# Mutating a helical minibinder against a Streptomyces DUF985 protein

A surface made mostly of loops and strands is an awkward partner for a helix. This site on a DUF985 domain-containing protein from Streptomyces mixes glycines, small nonpolar side chains, histidines and charged groups. A binder has to fit that uneven surface while compensating for the water it strips from polar atoms.

Target sequence: MITSLWESPVHTAQLASDVLARVAADSGLLPSLLPTGHPGRDLTWTSRTEQWKGGFHAGLRHGTGAWCALIVLDARTSHAETLSGAVVLHDPRAGAANVGLPGLPWGRPLTLTTRPGLLAVVPGWLGWQVAPVRADDERTVLTADSA

Starting minibinder, 76 residues: GRKEKVEEFKKFIKENVPDLSKENKEFIVDIYDGITVYKDKKERIKIFKEHVMFALQGKITKKDVALLLDYLAKYN

A model of the two together, with the target as the first chain:
């Protein structure tokens, strides 16, 4: 048997537009949007809404509790397939970036396109960045931290 | 203007960094366009380098990064 230790459980989903509208109006719904059995469902969450306007970027950051969540509430995007304002998740494993084997995802960042309805929930210790937002783009993002 | 500068940069990438995937080239262009809102040239170059080197680690060579930074120093 192979045992996995220190997993980095990342959950992503695309919220339906009616669900998105409801969580935008009531961030208290956030725990109910997590998968059945997700530990975050039983935790207290603190959330805030951020506006990422043209020129916004963020260097490496992480959450403050057990889990960190992000929901893209709205976006003005000049191109449907843009990586402007993308959320880039780090591989947290020390030394992973030094692995050069084909087919292994170790050290590879995971890039999430910030389209309306994106839900991402990651461990609070997971590092992430926000790519610079193009001058003509905007994002309205609910960010949250669990206890 | 800005759109013309972005198109010139796209041409430079196609001609000088042809081995990058389409998706990686598009990411670099998005970063370039995104930094145009900053007035300080040194700040624009710093932000570009940080995001490109992080997101494309293991996919872009130091030589290619140097070419991109030289372009920004000259034409940005």
């Amino acid at each position: 048997m192979i045992t996995s230790l220190w997993e980095s459980p990342v959950h992503t989903a695309q919220l339906a537009s009616d669900v998105l509208a409801r969580v935008a109006a009531d961030s208290g719904l956030l725990p109910s949007l997590l998968p059945t059995g997700h530990p975050g469902r039983d935790l207290t969450w603190t959330s805030r809404t951020e506006q990422w306007k043209g020129g916004f970027h963020a260097g490496l950051r992480h959450g403050t509790g057990a889990w960190c969540a992000l929901i893209v509430l709205d976006a003005r995007t000049s191109h449907a397939e843009t990586l402007s304002g993308a959320v880039v998740l780090h591989d947290p494993r020390a030394g992973a970036a030094n692995v050069g084997l084909p087919g292994l995802p170790w050290g590879r960042p995971l890039t999430l396109t910030t389209r309306p309805g994106l839900l991402a929930v990651v461990p609070g210790w997971l590092g992430w960045q926000v790519a610079p937002v193009r001058a003509d783009d905007e994002r309205t993002v609910l960010t949250a931290d669990s206890a | 203007g800005r759109k013309e500068k972005v198109e010139e940069f796209k041409k430079f990438i196609k001609e000088n960094v042809p081995d990058l995937s389409k998706e990686n080239k598009e990411f670099i262009v998005d970063i370039y366009d995104g930094i145009t809102v900053y007035k300080d040239k040194k700040e624009r170059i710093k932000i570009f380098k940080e995001h490109v080197m992080f997101a494309l680690q293991g996919k872009i060579t130091k030589k290619d990064v140097a070419l991109l930074l030289d372009y920004l120093a000259k034409y940005n």

Every structure and outcome here comes from computation rather than experiment. Each mutant is made from, and compared with, the working design, meaning the best-ranked sequence so far. At first that is the starting binder, which has no reliably predicted position on the target.

## 1. H51→L

H51→L, in binder helix 3, ranks worse and is dropped. Leucine replaces a ring capable of hydrogen bonding with a purely nonpolar side chain. Neither sequence docks convincingly, so no particular contact explains the result.

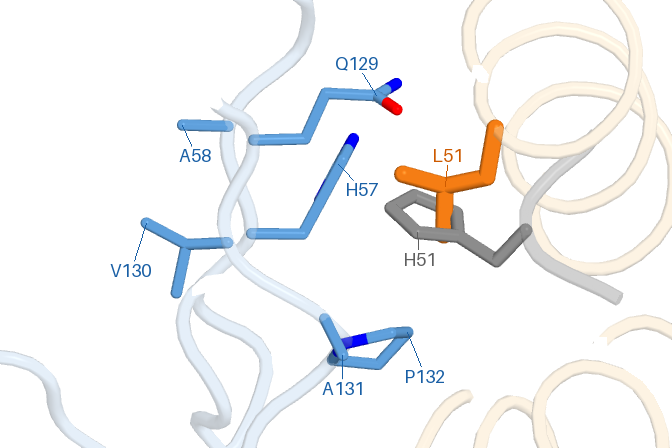
H51→L, with the old side chain in gray, the new one in orange and target residues, including H57, Q129 and P132, in blue. Each close-up shows one of several predicted models, with close polar atoms joined by dashes; a bond that most other predictions lack is treated as absent in the text.

## 2. E23→S, I31→V, I47→K, F54→H

With E23→S and I31→V in helix 2, plus I47→K and F54→H in helix 3, predicted binding is reduced. The first pair shortens side chains, and the second makes nonpolar positions polar. The binder's placement is still uncertain and the effects cannot be separated. The starting sequence stays.

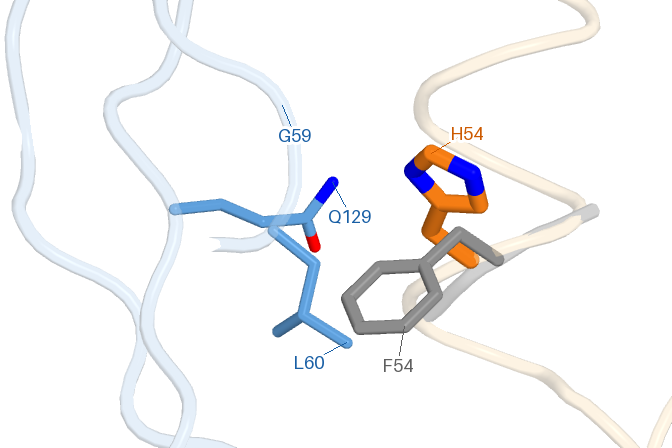
F54→H near target G59, L60 and Q129, with the old binder overlaid on the new pose.

## 3. G34→D, I47→E

G34→D in helix 2 and I47→E in helix 3 are together predicted to be deleterious. Both introduce carboxylates, which are costly to bury without a partner, but there is no dependable model of the complex in which to check that idea. Neither is kept.

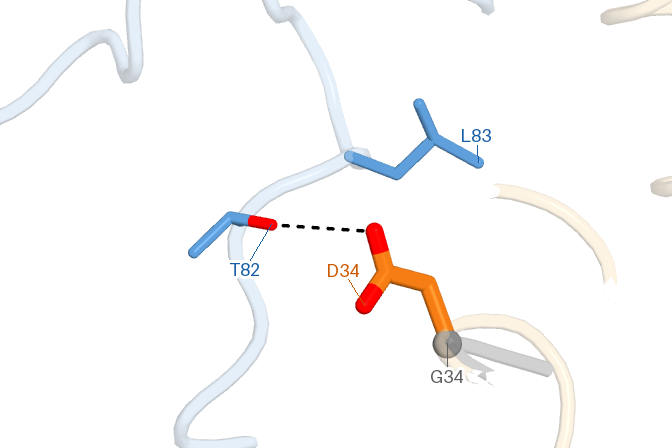
G34→D near target T82 and L83, with the old binder overlaid on the new pose.

## 4. I35→V, K59→Y

The mutant carrying I35→V in helix 2 and K59→Y in the loop after helix 3 ranks far better and becomes the working design. A defined complex now appears. Binder Y59 lies against target A97, G107 and R108, and hydrogen-bonds to the target backbone at W106, G107 and R108. Binder V35 only grazes target P132.

Tyrosine plausibly suits this loop because it offers both a broad ring and a hydroxyl for exposed backbone groups. The smaller valine could also help the helices settle, so the gain belongs to the pair.

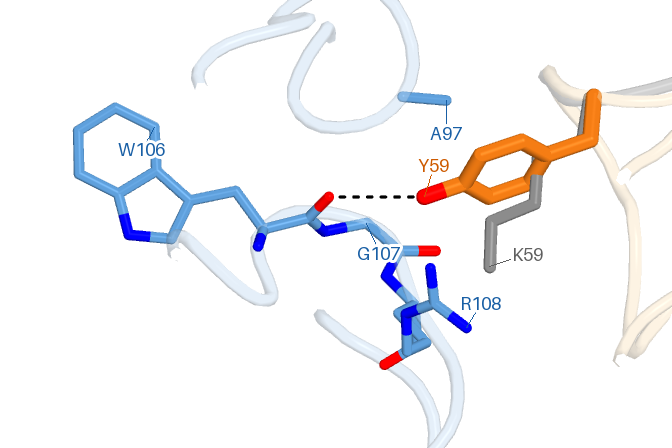
K59→Y beside target A97, W106, G107 and R108, with the old binder superposed on the new pose.

## 5. D33→L

Predicted affinity is lower for D33→L in helix 2. Binder D33 rests against target R134 and forms a salt bridge with it, whereas leucine hardly reaches it. Other contacts go too: the backbone hydrogen bonds from binder D30 to target R134 and from binder F54 to target H90, and the packing of binder Y38 against target P132. The aspartate, which stays, seems to help seat the wider interface.

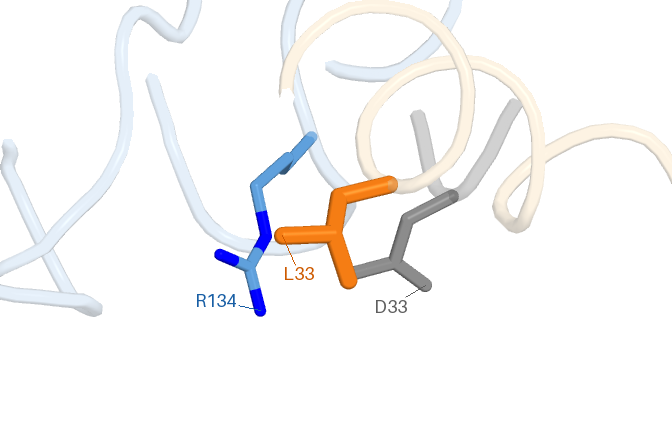
D33→L next to target R134.

## 6. D33→E

D33→E, at the same position, ranks far worse and is rejected. Glutamate preserves the charge that pairs with target R134, yet the complex is no longer well defined. Charge alone is evidently insufficient, and aspartate's shorter reach may matter. The contacts do not explain why glutamate is more disruptive than leucine.

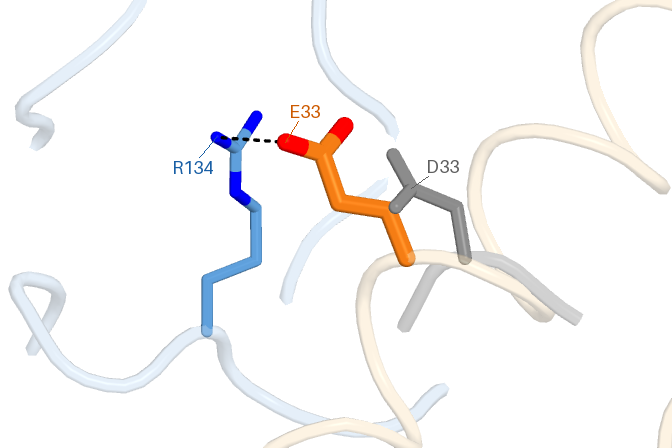
D33→E next to target R134.

## 7. D30→V, E50→P

Combining D30→V in helix 2 with E50→P in helix 3 greatly reduces predicted binding. In the working design, binder D30 nestles against target T82 and L83 and hydrogen-bonds to the L83 backbone. It also holds target R134 through a salt bridge and a hydrogen bond from its own backbone. Binder E50 rests on target G59.

The mutant has no settled placement and is discarded. Valine cannot supply the carboxylate's interactions, and proline may distort helix 3, so either could be responsible.

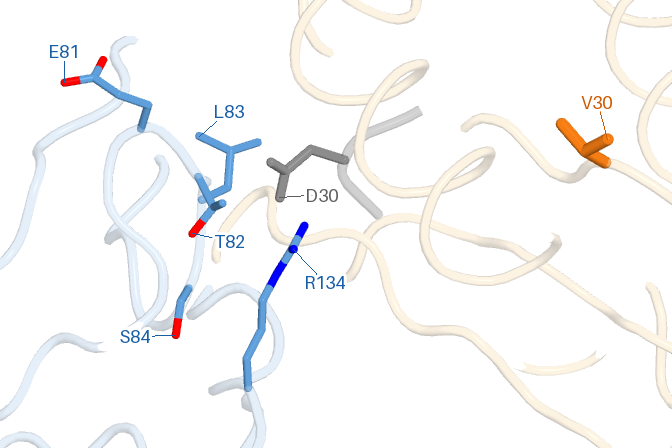
D30→V near target T82, L83 and R134, with the mutant overlaid on the earlier pose.

## 8. D30→N, E50→S

D30→N with E50→S is predicted to be strongly deleterious, and neither is retained. Docking again becomes uncertain. Asparagine keeps roughly the shape of aspartate but cannot form the salt bridge to target R134. This suggests a need for charge at binder position 30, although shortening the side chain that meets target G59 may contribute as well.

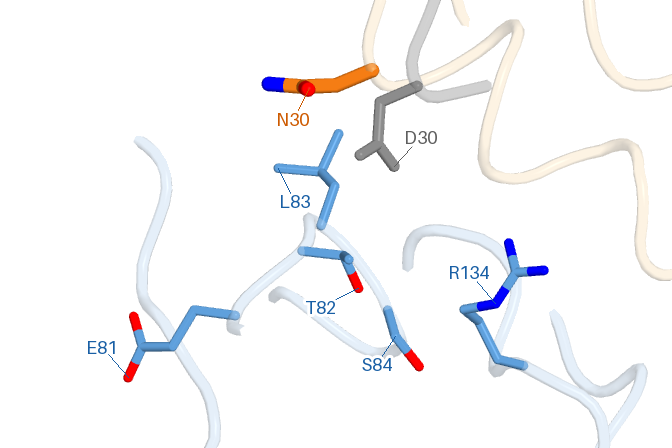
D30→N beside target E81, T82, L83, S84 and R134.

## 9. D30→L, Y38→A, A55→F, G58→I

For D30→L, Y38→A, A55→F and G58→I together, predicted affinity is far lower, and the set is dropped. Besides losing the D30 carboxylate, the binder gives up its loop residue Y38, which contacts target G55 and P132 and hydrogen-bonds to the G55 backbone.

Bulk also arrives where binder A55, in helix 3, skims target V88, H90, P109 and Q129, and where binder G58, in a loop, brushes target A97. No credible complex remains, so lost contacts cannot be distinguished from crowding.

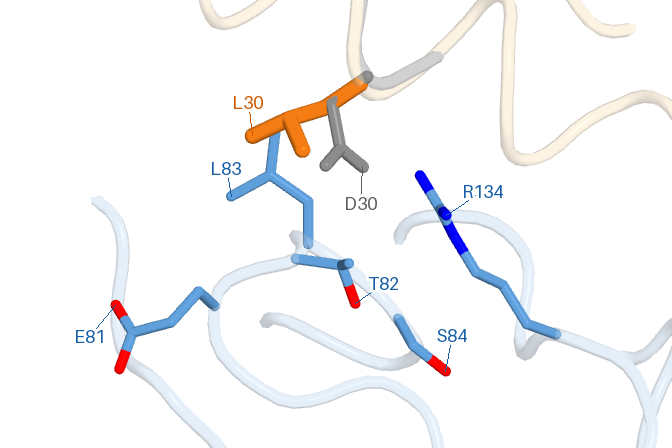
D30→L near target T82, L83 and R134, with the mutant superposed on the earlier pose.

## 10. R2→Q

R2→Q, in helix 1, improves predicted binding and is carried forward. Binder R2 sits close to target R134, placing positive charges together. Neutral glutamine makes no persistent target contact, so relief of repulsion in this pose is a reasonable explanation. Binder F54 also gains a contact with target G127.

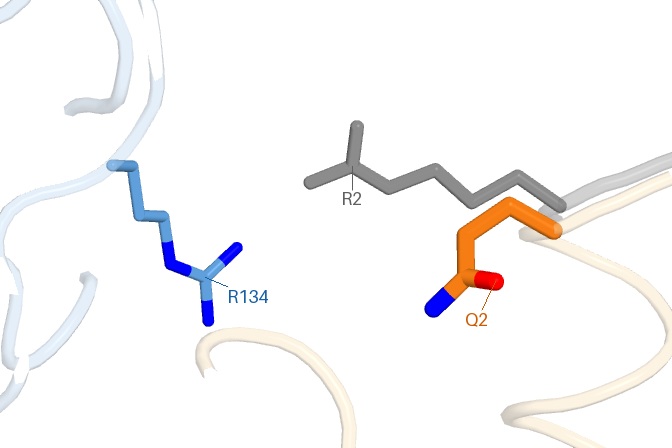
R2→Q near target R134.

## 11. V35→F

V35→F, in helix 2, ranks far worse, so valine stays. Binder V35 makes only glancing contact with target P132, and with phenylalanine the binder has no clear docking position. A light contact need not mean spare room: the ring may crowd the interface or disturb the binder's own packing.

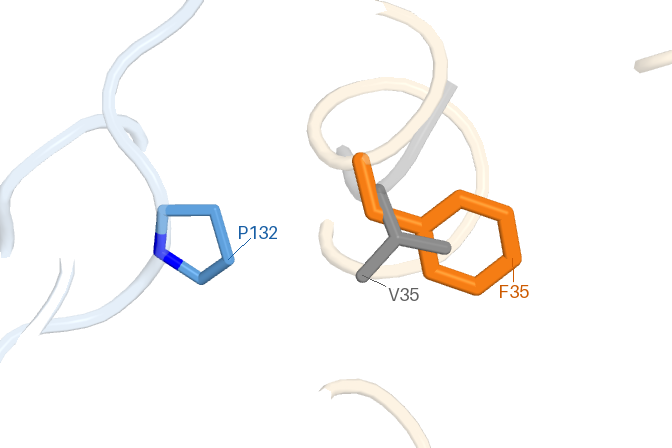
V35→F beside target P132.

## 12. Q2→R, E50→Y

The reversion Q2→R, paired with E50→Y, is predicted to be beneficial, and both enter the working design. Binder E50 only skims target H57, G59 and L60, while Y50 lies on G59 and hydrogen-bonds to the L60 backbone. Glycine leaves the main chain accessible, which may suit a flat ring.

The pose shifts. Binder R2 now contacts target A135 and forms a salt bridge with target D136, so the arginine that earlier faced a like charge finds an opposite one. Binder F27 gains packing against target A86, T111 and A131. In exchange, binder D30 loses its packing with target T82 and its backbone hydrogen bond to target R134, and binder Y38 leaves target P132.

Relative to mutant 4, which also has R2, the only difference is Y50. That comparison supports a benefit from tyrosine, but leaves open whether arginine now outperforms glutamine.

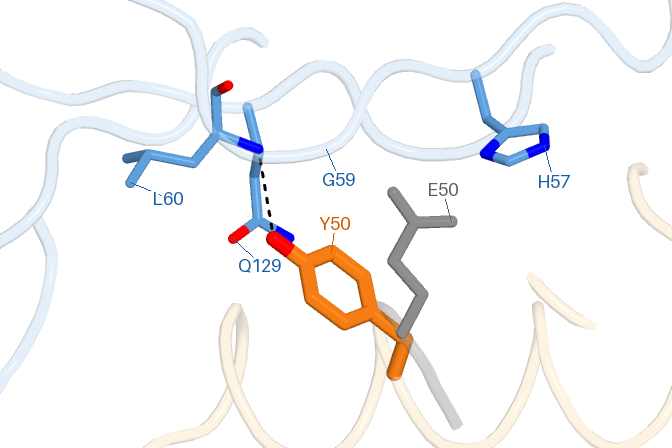
E50→Y with target H57, G59, L60 and Q129.

## 13. F54→Y

Predicted affinity is much lower with F54→Y in helix 3, and the mutation is rejected. Binder F54 leans against target H90, and adding a hydroxyl leaves the complex unresolved. The rigid ring may force that hydroxyl into an unsuitable spot, though no modelled contact confirms this.

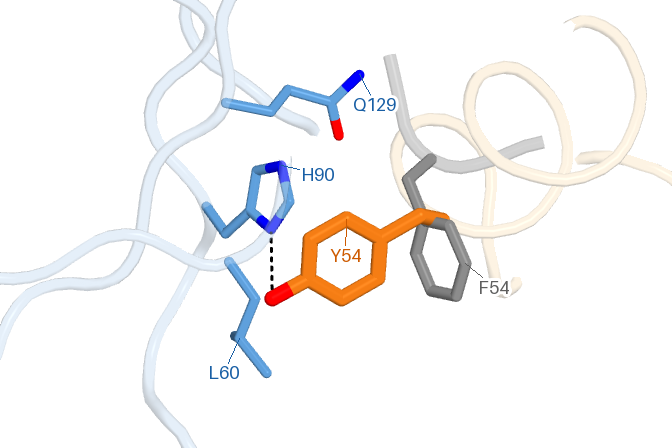
F54→Y with target L60, H90 and Q129.

## 14. Y50→R

Y50→R sharply reduces predicted binding, so tyrosine remains. Its contacts with target G59 and the L60 backbone give way to an uncertain placement of the whole binder. A flexible, positive side chain seems a poor substitute for the ring here, even though it can donate hydrogen bonds.

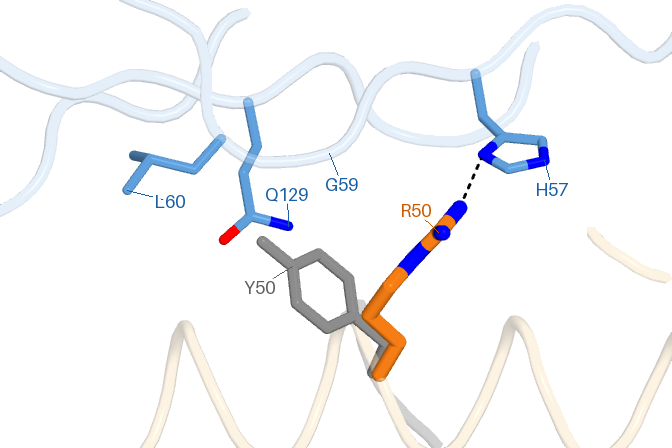
Y50→R with target H57, G59, L60 and Q129.

## 15. A55→S

A55→S, in helix 3, ranks better and joins the working design. Alanine sits against target V88, whereas serine only lightly meets target V88 and P109. These contacts do not explain the gain. One possibility is that a small hydroxyl suits a position near the polar target residue Q129.

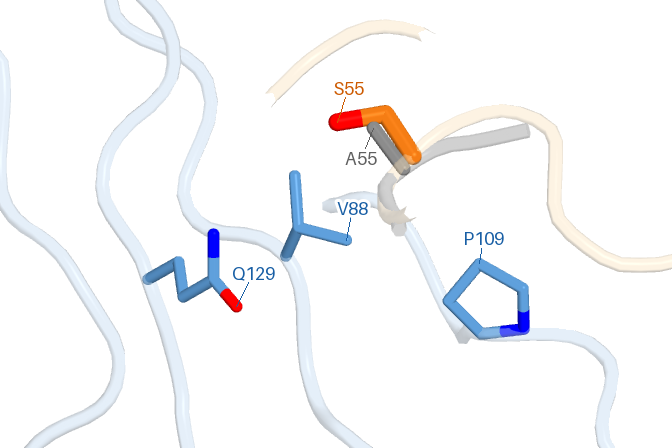
A55→S among target V88, P109 and Q129.

## 16. F27→V, S55→V

Together, F27→V in helix 2 and S55→V in helix 3 give far lower predicted affinity and are set aside. Binder F27 spans target L83, A86, T111 and A131, but valine reaches only L83. Binder V55 makes marginal contact with target V88, P109 and Q129. Binder E23 also loses target L83, and binder G58 loses its backbone hydrogen bond to target R108.

Uncovering the largely nonpolar patch under F27 is a likely cost, although replacing serine with a branched side chain may matter too.

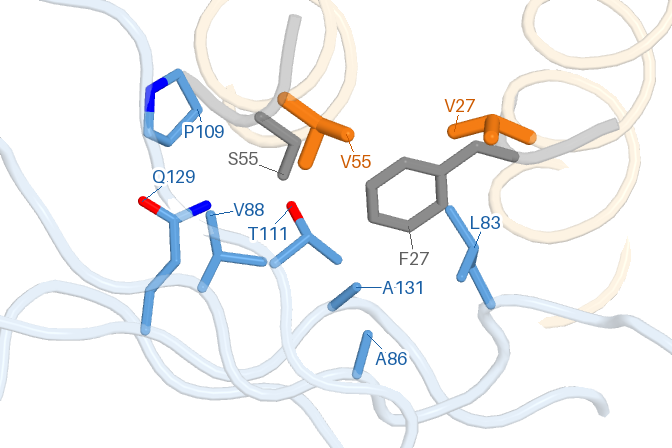
F27→V and S55→V with target L83, A86, V88, P109, T111, Q129 and A131.

## 17. E23→Q, V29→P

E23→Q and V29→P, both in helix 2, rank far worse as a pair and are not kept. Beforehand, binder E23 rests against target L83 and binder V29 just reaches target R134. Afterwards no reliable complex emerges. Proline lacks the backbone NH that a helix needs and could displace the neighbouring D30, but its effect is not isolated.

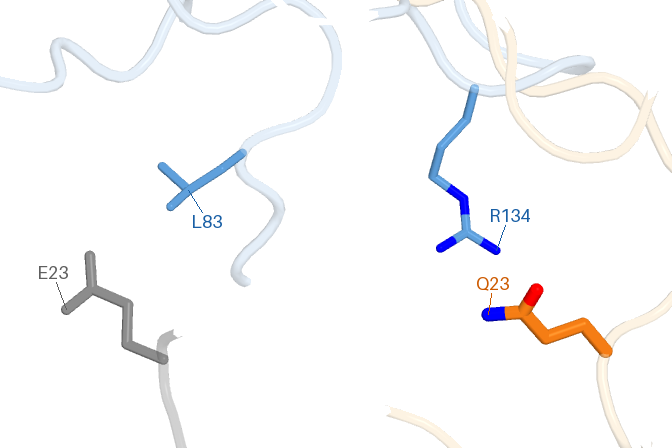
E23→Q with target L83 and R134, the mutant overlaid on the earlier pose.

## 18. K10→R, I13→V, M53→E, F54→K

With K10→R and I13→V in helix 1, and M53→E and F54→K in helix 3, predicted affinity is higher, and all are adopted. Binder K54 keeps phenylalanine's contact with target H90 but loses the one with target Q129. Lysine's flexible chain may provide packing while letting its polar tip escape, as rigid tyrosine might not.

Binder positions 13 and 53 have no lasting target contact before or after, and R10 introduces a positive charge near target R134. The contacts therefore do not account for the improvement, and no single mutation can be credited.

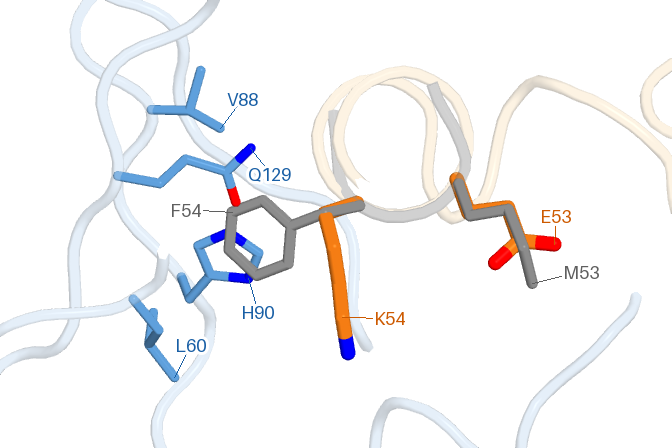
F54→K and M53→E with target L60, V88, H90 and Q129.

## The resulting design

Mutant 18 is the best overall and ranks far better than the start, with a confidently predicted interface. It carries K10→R, I13→V, I35→V, E50→Y, M53→E, F54→K, A55→S and K59→Y.

Final sequence: GRKEKVEEFRKFVKENVPDLSKENKEFIVDIYDGVTVYKDKKERIKIFKYHVEKSLQGYITKKDVALLLDYLAKYN

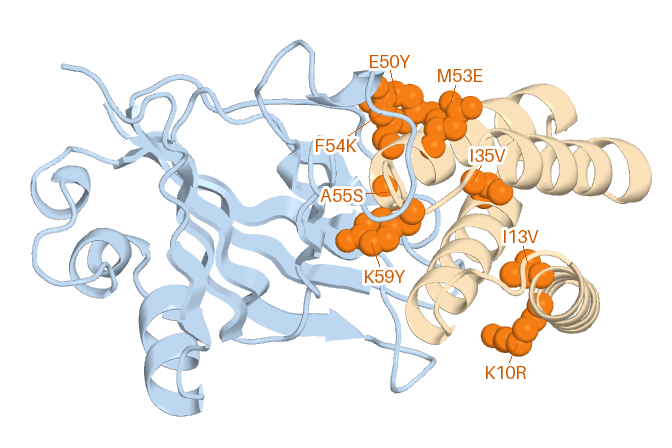
The final complex, with the target in pale blue, the binder in pale orange and side chains that differ from the start as orange spheres.

## What this target wants from a binder

On helix 2, the predictions favor short acidic side chains beside an aromatic anchor. Binder D30 and D33 pair with target R134 and hydrogen-bond to the target backbone at L83 and A135, respectively. The evidence is most direct for D33, which is mutated alone. Binder F27 covers target L83, A86, T111 and A131. From helix 1, binder R2 can pair with target D136, depending on the pose.

Target loops appear to suit tyrosines. In the final model, binder Y38 and Y50 hydrogen-bond to the backbone of target G55 and L60, respectively. Binder Y59 lies against target R108, while binder Q57 and G58 supply the hydrogen bonds to that loop. Over the strands, the favored design uses polar residues: binder H51 and the small S55 hydrogen-bond to target Q129. Position 54 accommodates lysine or phenylalanine against target H90.

The predictions disfavor leucine or glutamate at binder position 33, phenylalanine at 35, arginine at 50 and tyrosine at 54. Combined mutations also caution against neutralizing D30, shrinking F27 or placing proline in the interface helices.